# An antibody Fv against a Roadblock/LAMTOR2 domain, side chain by side chain

The starting design was an antibody Fv that sat across a loop, a strand and a helix of its target, a Roadblock/LAMTOR2 domain-containing protein from Nitrososphaerota. All structures and outcomes described here were predicted by computation, and none was tested at the bench.

Target sequence: MSRQHSPLDVCNQILEMDDSIRFVGRIKDKKVVAFARNTSKTPLLDSELGNMAHYWASIKAGVEEMFDGPLGKTNWMITAKEYVKLVTLFLDDGLLIFSLEVEADHDSIIKQIQNLNLSL

Starting design: VH: QVQLVQSGAEVKKPGASVKVSCKASGYTYTNDFINWMRQAPGQGLEWMGWIDPYDGDTKYADKFQGRVTFTLDTSISTAYMELSRLRSDDTAVYYCARTVGFLTYFEYWGQGTLVTVSS VL: DVVMTQSPLSLPVTLGQPASISCRSSQSLNLIEDLYLLHWYLQKPGQSPQLLIYKGSNRASGVPDRFSGSGSGTDFTLKISRVEAEDVGVYYCMQSLHMPDTFGQGTKLEIK

Structure prediction before any mutation:
Amino acid sequence: MSRQHSPLDVCNQILEMDDSIRFVGRIKDKKVVAFARNTSKTPLLDSELGNMAHYWASIKAGVEEMFDGPLGKTNWMITAKEYVKLVTLFLDDGLLIFSLEVEADHDSIIKQIQNLNLSL
Amino acid sequence: QVQLVQSGAEVKKPGASVKVSCKASGYTYTNDFINWMRQAPGQGLEWMGWIDPYDGDTKYADKFQGRVTFTLDTSISTAYMELSRLRSDDTAVYYCARTVGFLTYFEYWGQGTLVTVSS
Amino acid sequence: DVVMTQSPLSLPVTLGQPASISCRSSQSLNLIEDLYLLHWYLQKPGQSPQLLIYKGSNRASGVPDRFSGSGSGTDFTLKISRVEAEDVGVYYCMQSLHMPDTFGQGTKLEIK
Repeated sequence: MSRQHSPLDVCNQILEMDDSIRFVGRIKDKKVVAFARNTSKTPLLDSELGNMAHYWASIKAGVEEMFDGPLGKTNWMITAKEYVKLVTLFLDDGLLIFSLEVEADHDSIIKQIQNLNLSL
Repeated sequence: QVQLVQSGAEVKKPGASVKVSCKASGYTYTNDFINWMRQAPGQGLEWMGWIDPYDGDTKYADKFQGRVTFTLDTSISTAYMELSRLRSDDTAVYYCARTVGFLTYFEYWGQGTLVTVSS
Repeated sequence: DVVMTQSPLSLPVTLGQPASISCRSSQSLNLIEDLYLLHWYLQKPGQSPQLLIYKGSNRASGVPDRFSGSGSGTDFTLKISRVEAEDVGVYYCMQSLHMPDTFGQGTKLEIK
């Protein structure tokens, strides 16, 4: 669409918003279709575990849809791990997954990303 | 050792349906997608879609949407592809294949099933 | 759909000599940095396809090191450093970044 950037462009734009963002992945139909990472940070997962994490986020997102009737649509989920926070942001046509340093203000970053979708 | 064994060759008339089976054996990851491809005589490979054995979710290539159905029988580790309203240009060898883990390439392929559609 | 174009379509080679097959995509296959969702398969006569190279340059299990993959963006190459009789068959590239997954038209390798 003329109003949409490529998935990779979106991932890179998000990655540049805050240095605490370690990676950004875009998922459509349970597949990673774009992925960007902060090259100044050592990856915590290899490519196969990273793909597995994206797949399981898709399954978990599907389970959340069971509750959309009574609870409304899911906006985002977060998993707080000892070394990172993993955020899944729900989009109309898939998911956006990103990881943050544990000290990052995830609420502020998520709001900025949601506002970015409106400006694009 | 992972093996994918498909059902035998079929001869069908135009307008009929065909159901091809793909039985998995050996060690497998529980979240490997089963993909279906076809290869018309003397032609290259064409992707038809996938089924996720974890939840039964499916994705069909637009060309086959409305004519193809993927199903599972998890009790016997078997996936099925059913193609309806067959035409002569559906004559092909049909393959099932698995991805390795959640990656997007096919390491294990079935032996192929020839489906011939002739009037 | 992403169009995958292979060249040559027919590749006669002498035993022991190198071979090279080109694959071009109509869109970039770069997922991130050095990760390209471009894969190579060999279909030997009378057999189903078998994986040779995945993610641009990684050899599948059991594939001899005379096979190598390279390239980036839209241009990829499969090389065989020394062709052997068992290498006869049709080689396909495949992209899996852009739905639907698409294959090249194939390159038939034959011994002269």

Antibody residues are marked HC for the heavy chain or LC for the light chain. Numbering is sequential along each chain shown and follows no antibody scheme.

The heavy chain gathered around the target loop. HC D52, D55 and D57 formed salt bridges with target K30, while HC W50 and K59 met target D29. HC F33 lay between target K30 and Y55, and HC Y54 and F102 covered more of the helix bearing that tyrosine. The light chain followed the target strand, from LC S96 and D101 at target K31 to LC E33 at target R37.

Each variant was made from, and compared with, the best design up to that point, called the working design.

## The strand and the helix face

The first variant combined HC Y105W with LC L97F, and predicted binding went down. LC L97 had rested against target V33, whereas HC Y105 had no consistent contact with the target. The variant could not be placed reliably, so its new contacts were unknown. A rigid phenyl ring may have fitted the valine less well than leucine did, but either mutation could have been responsible. Neither was kept.

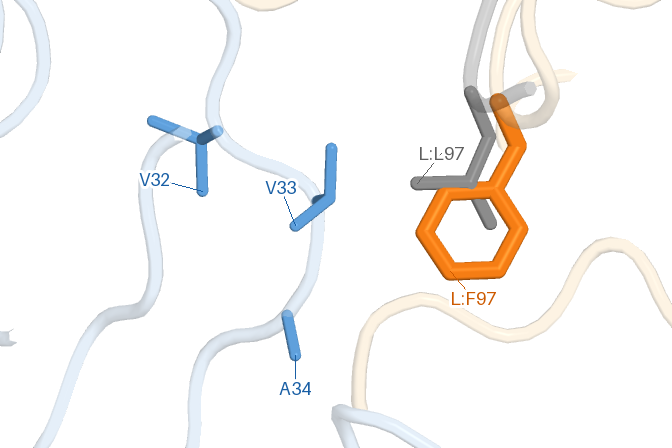
LC L97F is shown near target V32, V33 and A34, with the old side chain in gray, the new one in orange and target residues in blue. These views use one predicted model apiece and draw its polar contacts as dashes; only those that persist from model to model count as bonds in the text.

What HC N31Y produced was essentially unaltered predicted binding. The asparagine in CDR-H1 had touched target Y55, and the tyrosine reached target M52 and W56 as well. An aromatic ring is a reasonable partner for such a nonpolar surface, yet the wider contact brought no clear benefit, and the asparagine stayed.

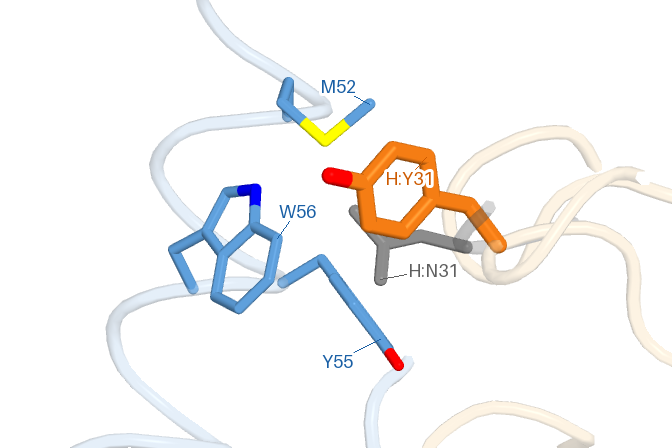
HC N31Y is shown beside target M52, Y55 and W56.

Against the working design, HC F33L was predicted to bind worse. The phenylalanine had lain against both target K30 and Y55, and the leucine variant had no dependable modelled position. Leucine is also hydrophobic, so the loss suggested that this site needed the broad, flat face of a ring. HC F33 was retained.

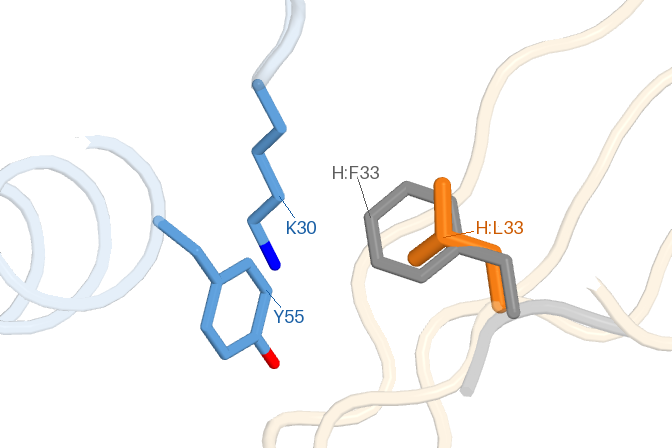
HC F33L is shown with target K30 and Y55.

## The charged loop and the light-chain flank

Binding was computed for HC K59N, and the mutation hurt it. The lysine in CDR-H2 had run alongside target D29 and formed a salt bridge with it. Asparagine is shorter and neutral, so loss of that charge pair was the likely cause, although the new complex was too uncertain to inspect. The lysine stayed.

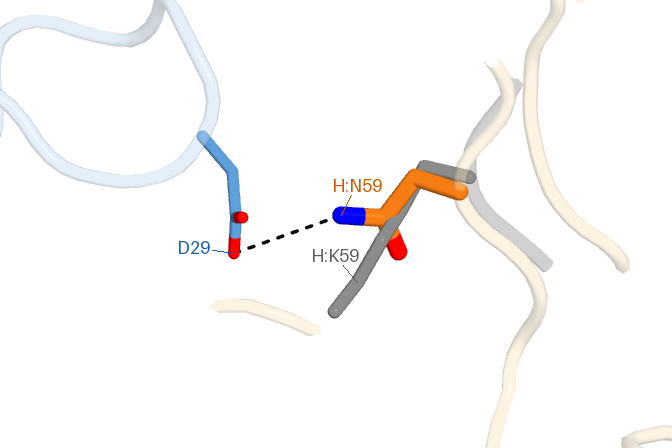
HC K59N is shown next to target D29.

With LC L35T swapped in, the Fv ended up a stronger predicted binder, and this variant became the working design. Neither leucine nor threonine at this CDR-L1 position made lasting contact with the target, and nearby LC I32 lost its contact with target A36. The contacts did not explain the gain. An indirect effect on the shape of CDR-L1 was one possibility.

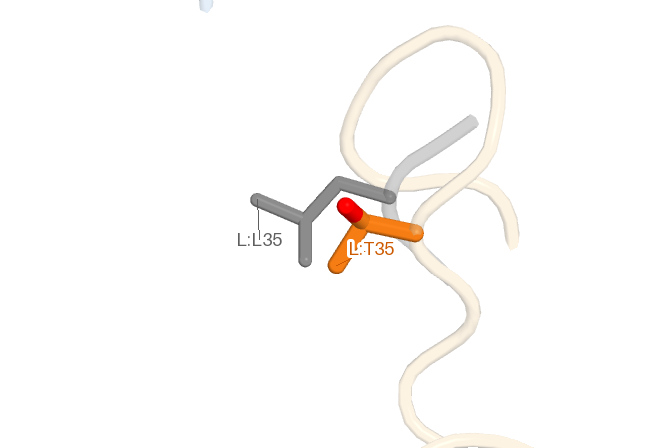
LC L35T is shown with no target residue close enough to be drawn.

With HC D57F, predicted binding went down. The aspartate had belonged to the acidic cluster around target K30, touching the lysine and pairing with its charge. No trustworthy arrangement emerged for the variant, which was dropped. Phenylalanine presumably removed a useful negative charge while pushing a bulky nonpolar group into a polar site.

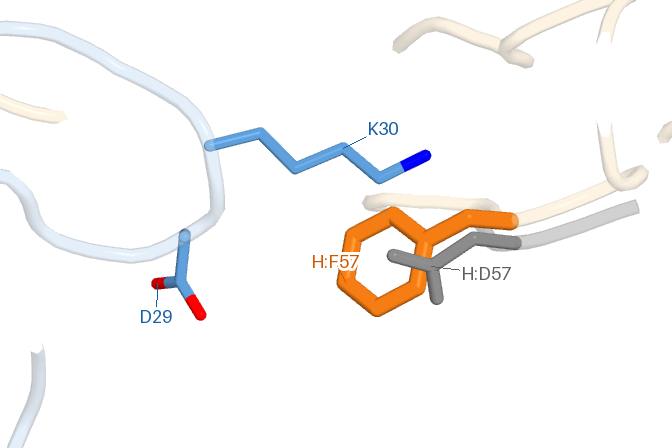
HC D57F is shown with target D29 and K30.

What LC E33H produced was weaker predicted binding. In the working design the glutamate only grazed target T39, and the histidine variant could not be positioned with confidence. So faint a contact hardly explained the loss. The glutamate had paired with target R37 in the starting design, however, so a negative charge near that arginine may still have mattered. The glutamate was kept.

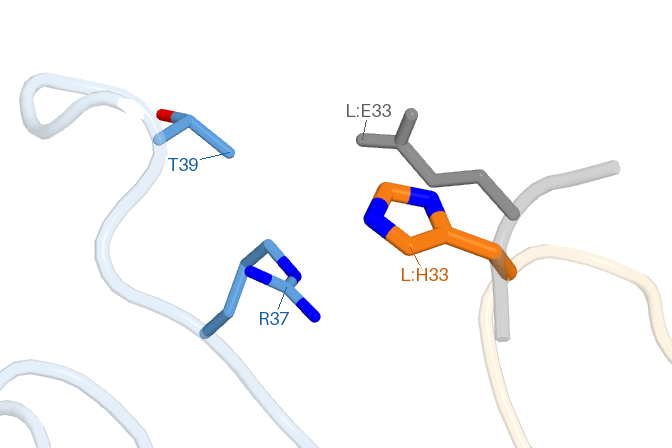
LC E33H is shown near target R37 and T39.

Compared with the working design, HC W50N was predicted to bind far worse. The tryptophan had spread across target D29 and K30, and without it the modelled complex was unreliable. A small polar amide probably could not replace the large surface that the indole offered this loop. The mutation was discarded.

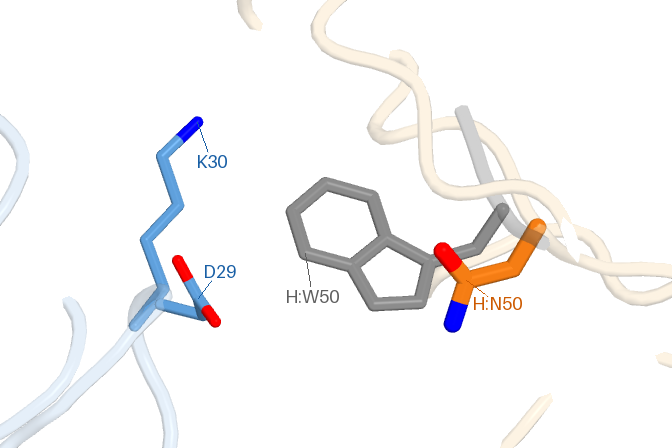
HC W50N is shown beside target D29 and K30.

## Around target K31 and Y55

Binding was modelled for LC S96R, which hurt it badly. The serine in CDR-L3 had made a backbone hydrogen bond to target K31, and the variant gave no reliable structure. Arginine has the same backbone groups, so the trouble more likely came from its side chain, which would bring bulk and positive charge close to a lysine. The serine stayed.

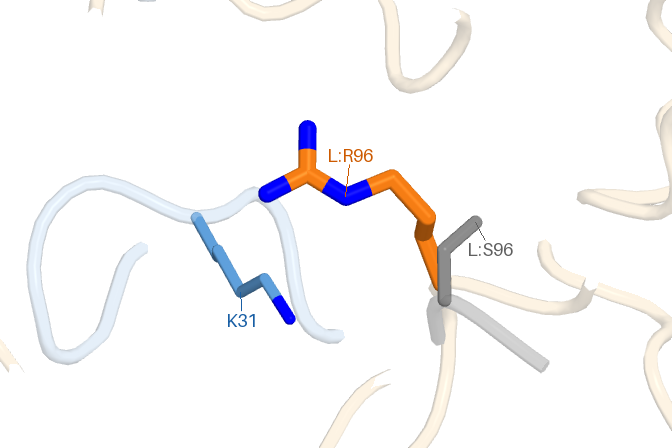
LC S96R is shown next to target K31.

With HC Y29F and HC F33L swapped in together, the Fv ended up a much weaker predicted binder. HC Y29 had no regular target partner, while HC F33 still lay against target K30 and Y55. Where the variant sat was uncertain. HC F33L had already hurt alone and probably contributed again, but the working design had changed since then, so the larger loss could not be assigned cleanly to HC Y29F. Both were left behind.

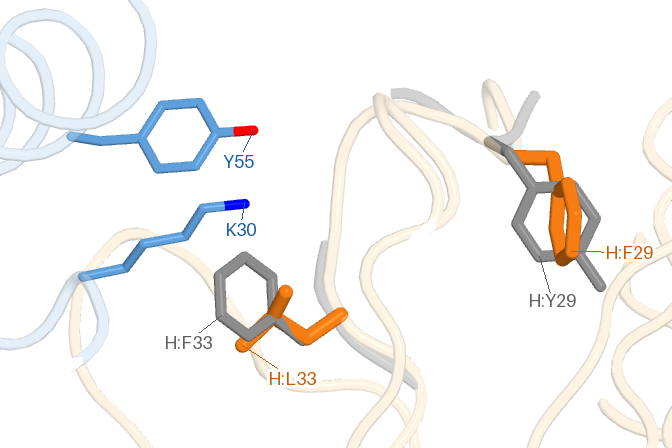
HC F33L and HC Y29F are shown with target K30 and Y55, with the variant laid onto the earlier design's pose.

With HC N31V, predicted binding stayed about level. The asparagine by now only brushed target W56. Valine settled against target M52 and Y55, and LC I32 regained target A36. As with tyrosine at this position, added nonpolar contact made little difference, which suggested a tolerant site. The working design did not change.

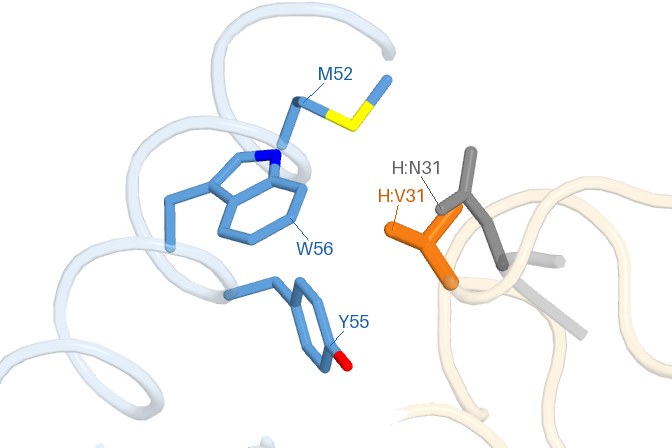
HC N31V is shown beside target M52, Y55 and W56.

What HC T99E produced was tighter predicted binding, and it was carried forward. The threonine in CDR-H3 had no stable contact with the target, but the longer, negatively charged glutamate formed a salt bridge with target K31. HC F33 now touched that lysine too, HC T104 hydrogen-bonded to it, and LC E33 paired again with target R37.

In exchange, target K31 lost its bonds to LC S96 and D101, and HC F102 left target N51. The lysine had in effect passed from the light chain to the heavy chain, where it was plausibly better held.

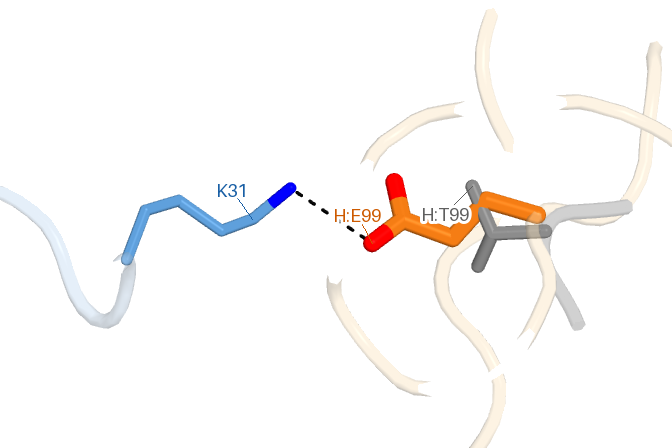
HC T99E is shown with target K31.

## Along the strand and back to the helix

Against this working design, HC W50A together with LC I32D was predicted to bind far worse. HC W50 had covered target D29 and K31, and LC I32 had lain along target F35, A36 and R37. The variant found no convincing placement and was set aside. The earlier result with HC W50N made the missing indole a likely cause, but the effect of the aspartate could not be separated from it.

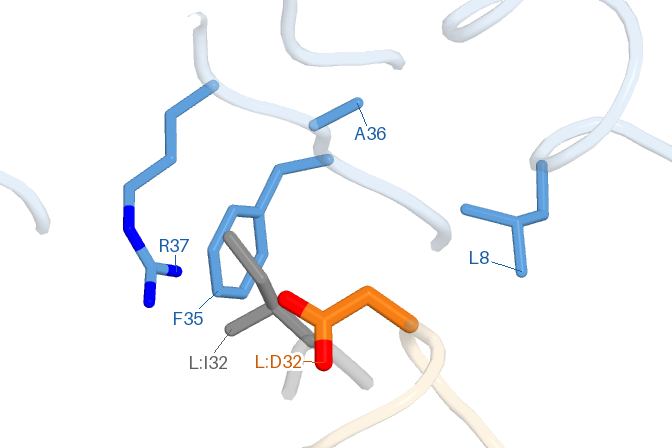
LC I32D is shown near target L8, F35, A36 and R37.

Binding was computed for HC T104W, which weakened it. The threonine's hydrogen bond to target K31 gave way to tryptophan contacts with target K31 and V32, and the salt bridge between LC E33 and target R37 disappeared. The added surface apparently did not repay those polar interactions, and the large ring may have shifted the Fv. It was not kept.

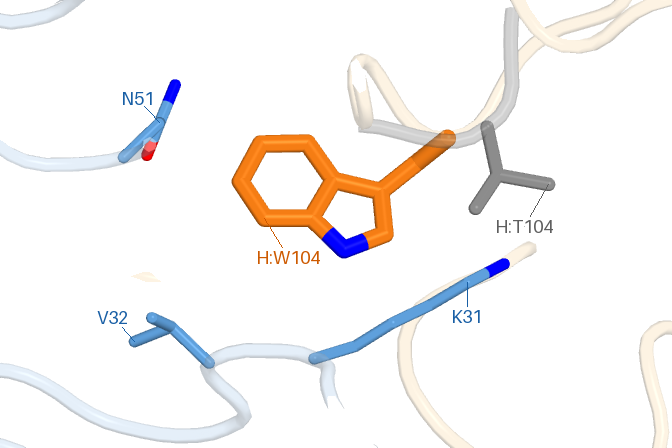
HC T104W is shown with target K31, V32 and N51.

With HC T104S and LC I32G swapped in, the Fv ended up a much stronger predicted binder, and both entered the working design. Each new residue made less contact than the old one. The serine only skimmed target K31, without the hydrogen bond, and the glycine traded the isoleucine's contacts along target F35 to R37 for a light touch on target L8 and F35.

The added contacts appeared among their neighbours: LC N30 reached target L8, LC L31 reached target F35, and HC F102 returned to target N51. Removing bulk may have let the CDRs settle closer, although neither mutation was tried alone and the credit belonged to the pair.

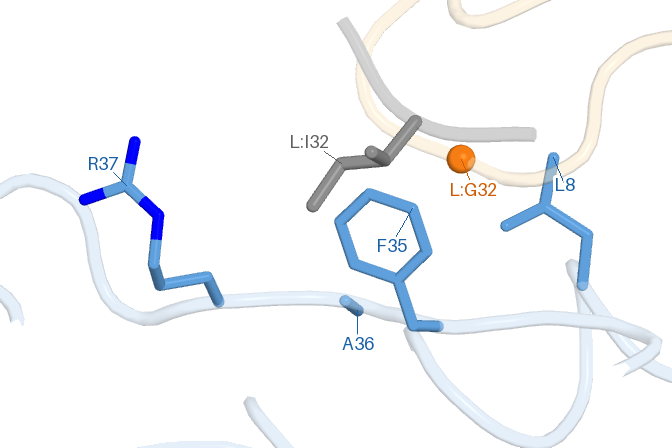
LC I32G is shown near target L8, F35, A36 and R37.

With HC F102L and LC E33D together, predicted binding stayed about the same. Leucine kept the contact with target Y55 but gave up target N51 and M52, while HC L103 picked up target N51. Aspartate, like glutamate, touched target F35 and formed a salt bridge with target R37. Preserving nonpolar character at one site and negative charge at the other seemed sufficient, but the pair was not adopted.

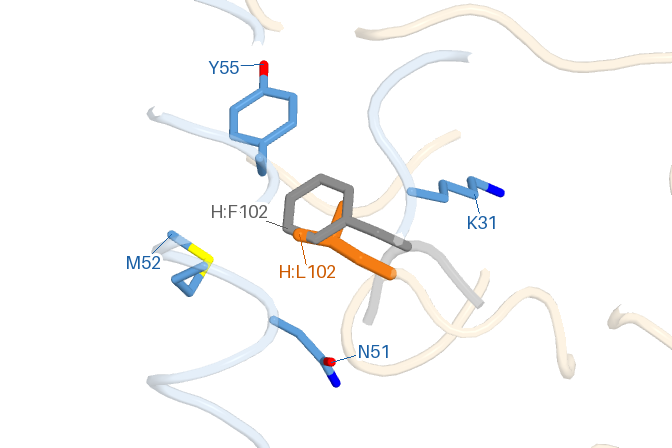
HC F102L is shown with target K31, N51, M52 and Y55.

## The whole interface

The best design overall carried HC T99E, HC T104S, LC I32G and LC L35T. It was predicted to bind far better than the starting design, and its interface was modelled with confidence.

Final design: VH: QVQLVQSGAEVKKPGASVKVSCKASGYTYTNDFINWMRQAPGQGLEWMGWIDPYDGDTKYADKFQGRVTFTLDTSISTAYMELSRLRSDDTAVYYCAREVGFLSYFEYWGQGTLVTVSS VL: DVVMTQSPLSLPVTLGQPASISCRSSQSLNLGEDTYLLHWYLQKPGQSPQLLIYKGSNRASGVPDRFSGSGSGTDFTLKISRVEAEDVGVYYCMQSLHMPDTFGQGTKLEIK

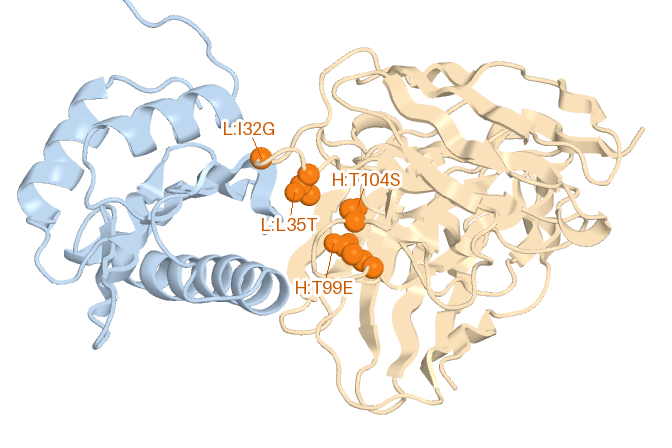
The whole final complex is shown with the target in pale blue, the Fv in pale orange and the side chains that differ from the start as orange spheres.

The predictions favored a binder that answered the target's charges: HC D52, D55 and D57 around target K30, HC E99 at target K31, HC K59 at target D29, and an acidic residue at LC 33 near target R37. They also favored aromatic rings at HC F33 and W50 against the loop and the start of the strand. Nonpolar side chains covered much of the rest, with HC Y54 and F102 on the helix and LC L31 and L97 on the strand, where LC L31 also made a backbone-to-backbone hydrogen bond with target F35.

Small residues were favored at HC 104 and LC 32, at least as a pair, as was threonine at LC 35, while extra contact from HC 31 earned little. The predictions argued against replacing the rings at HC 33 and 50 with smaller groups, removing charges that complemented the target, and placing arginine at LC 96 or tryptophan at HC 104, close to target K31.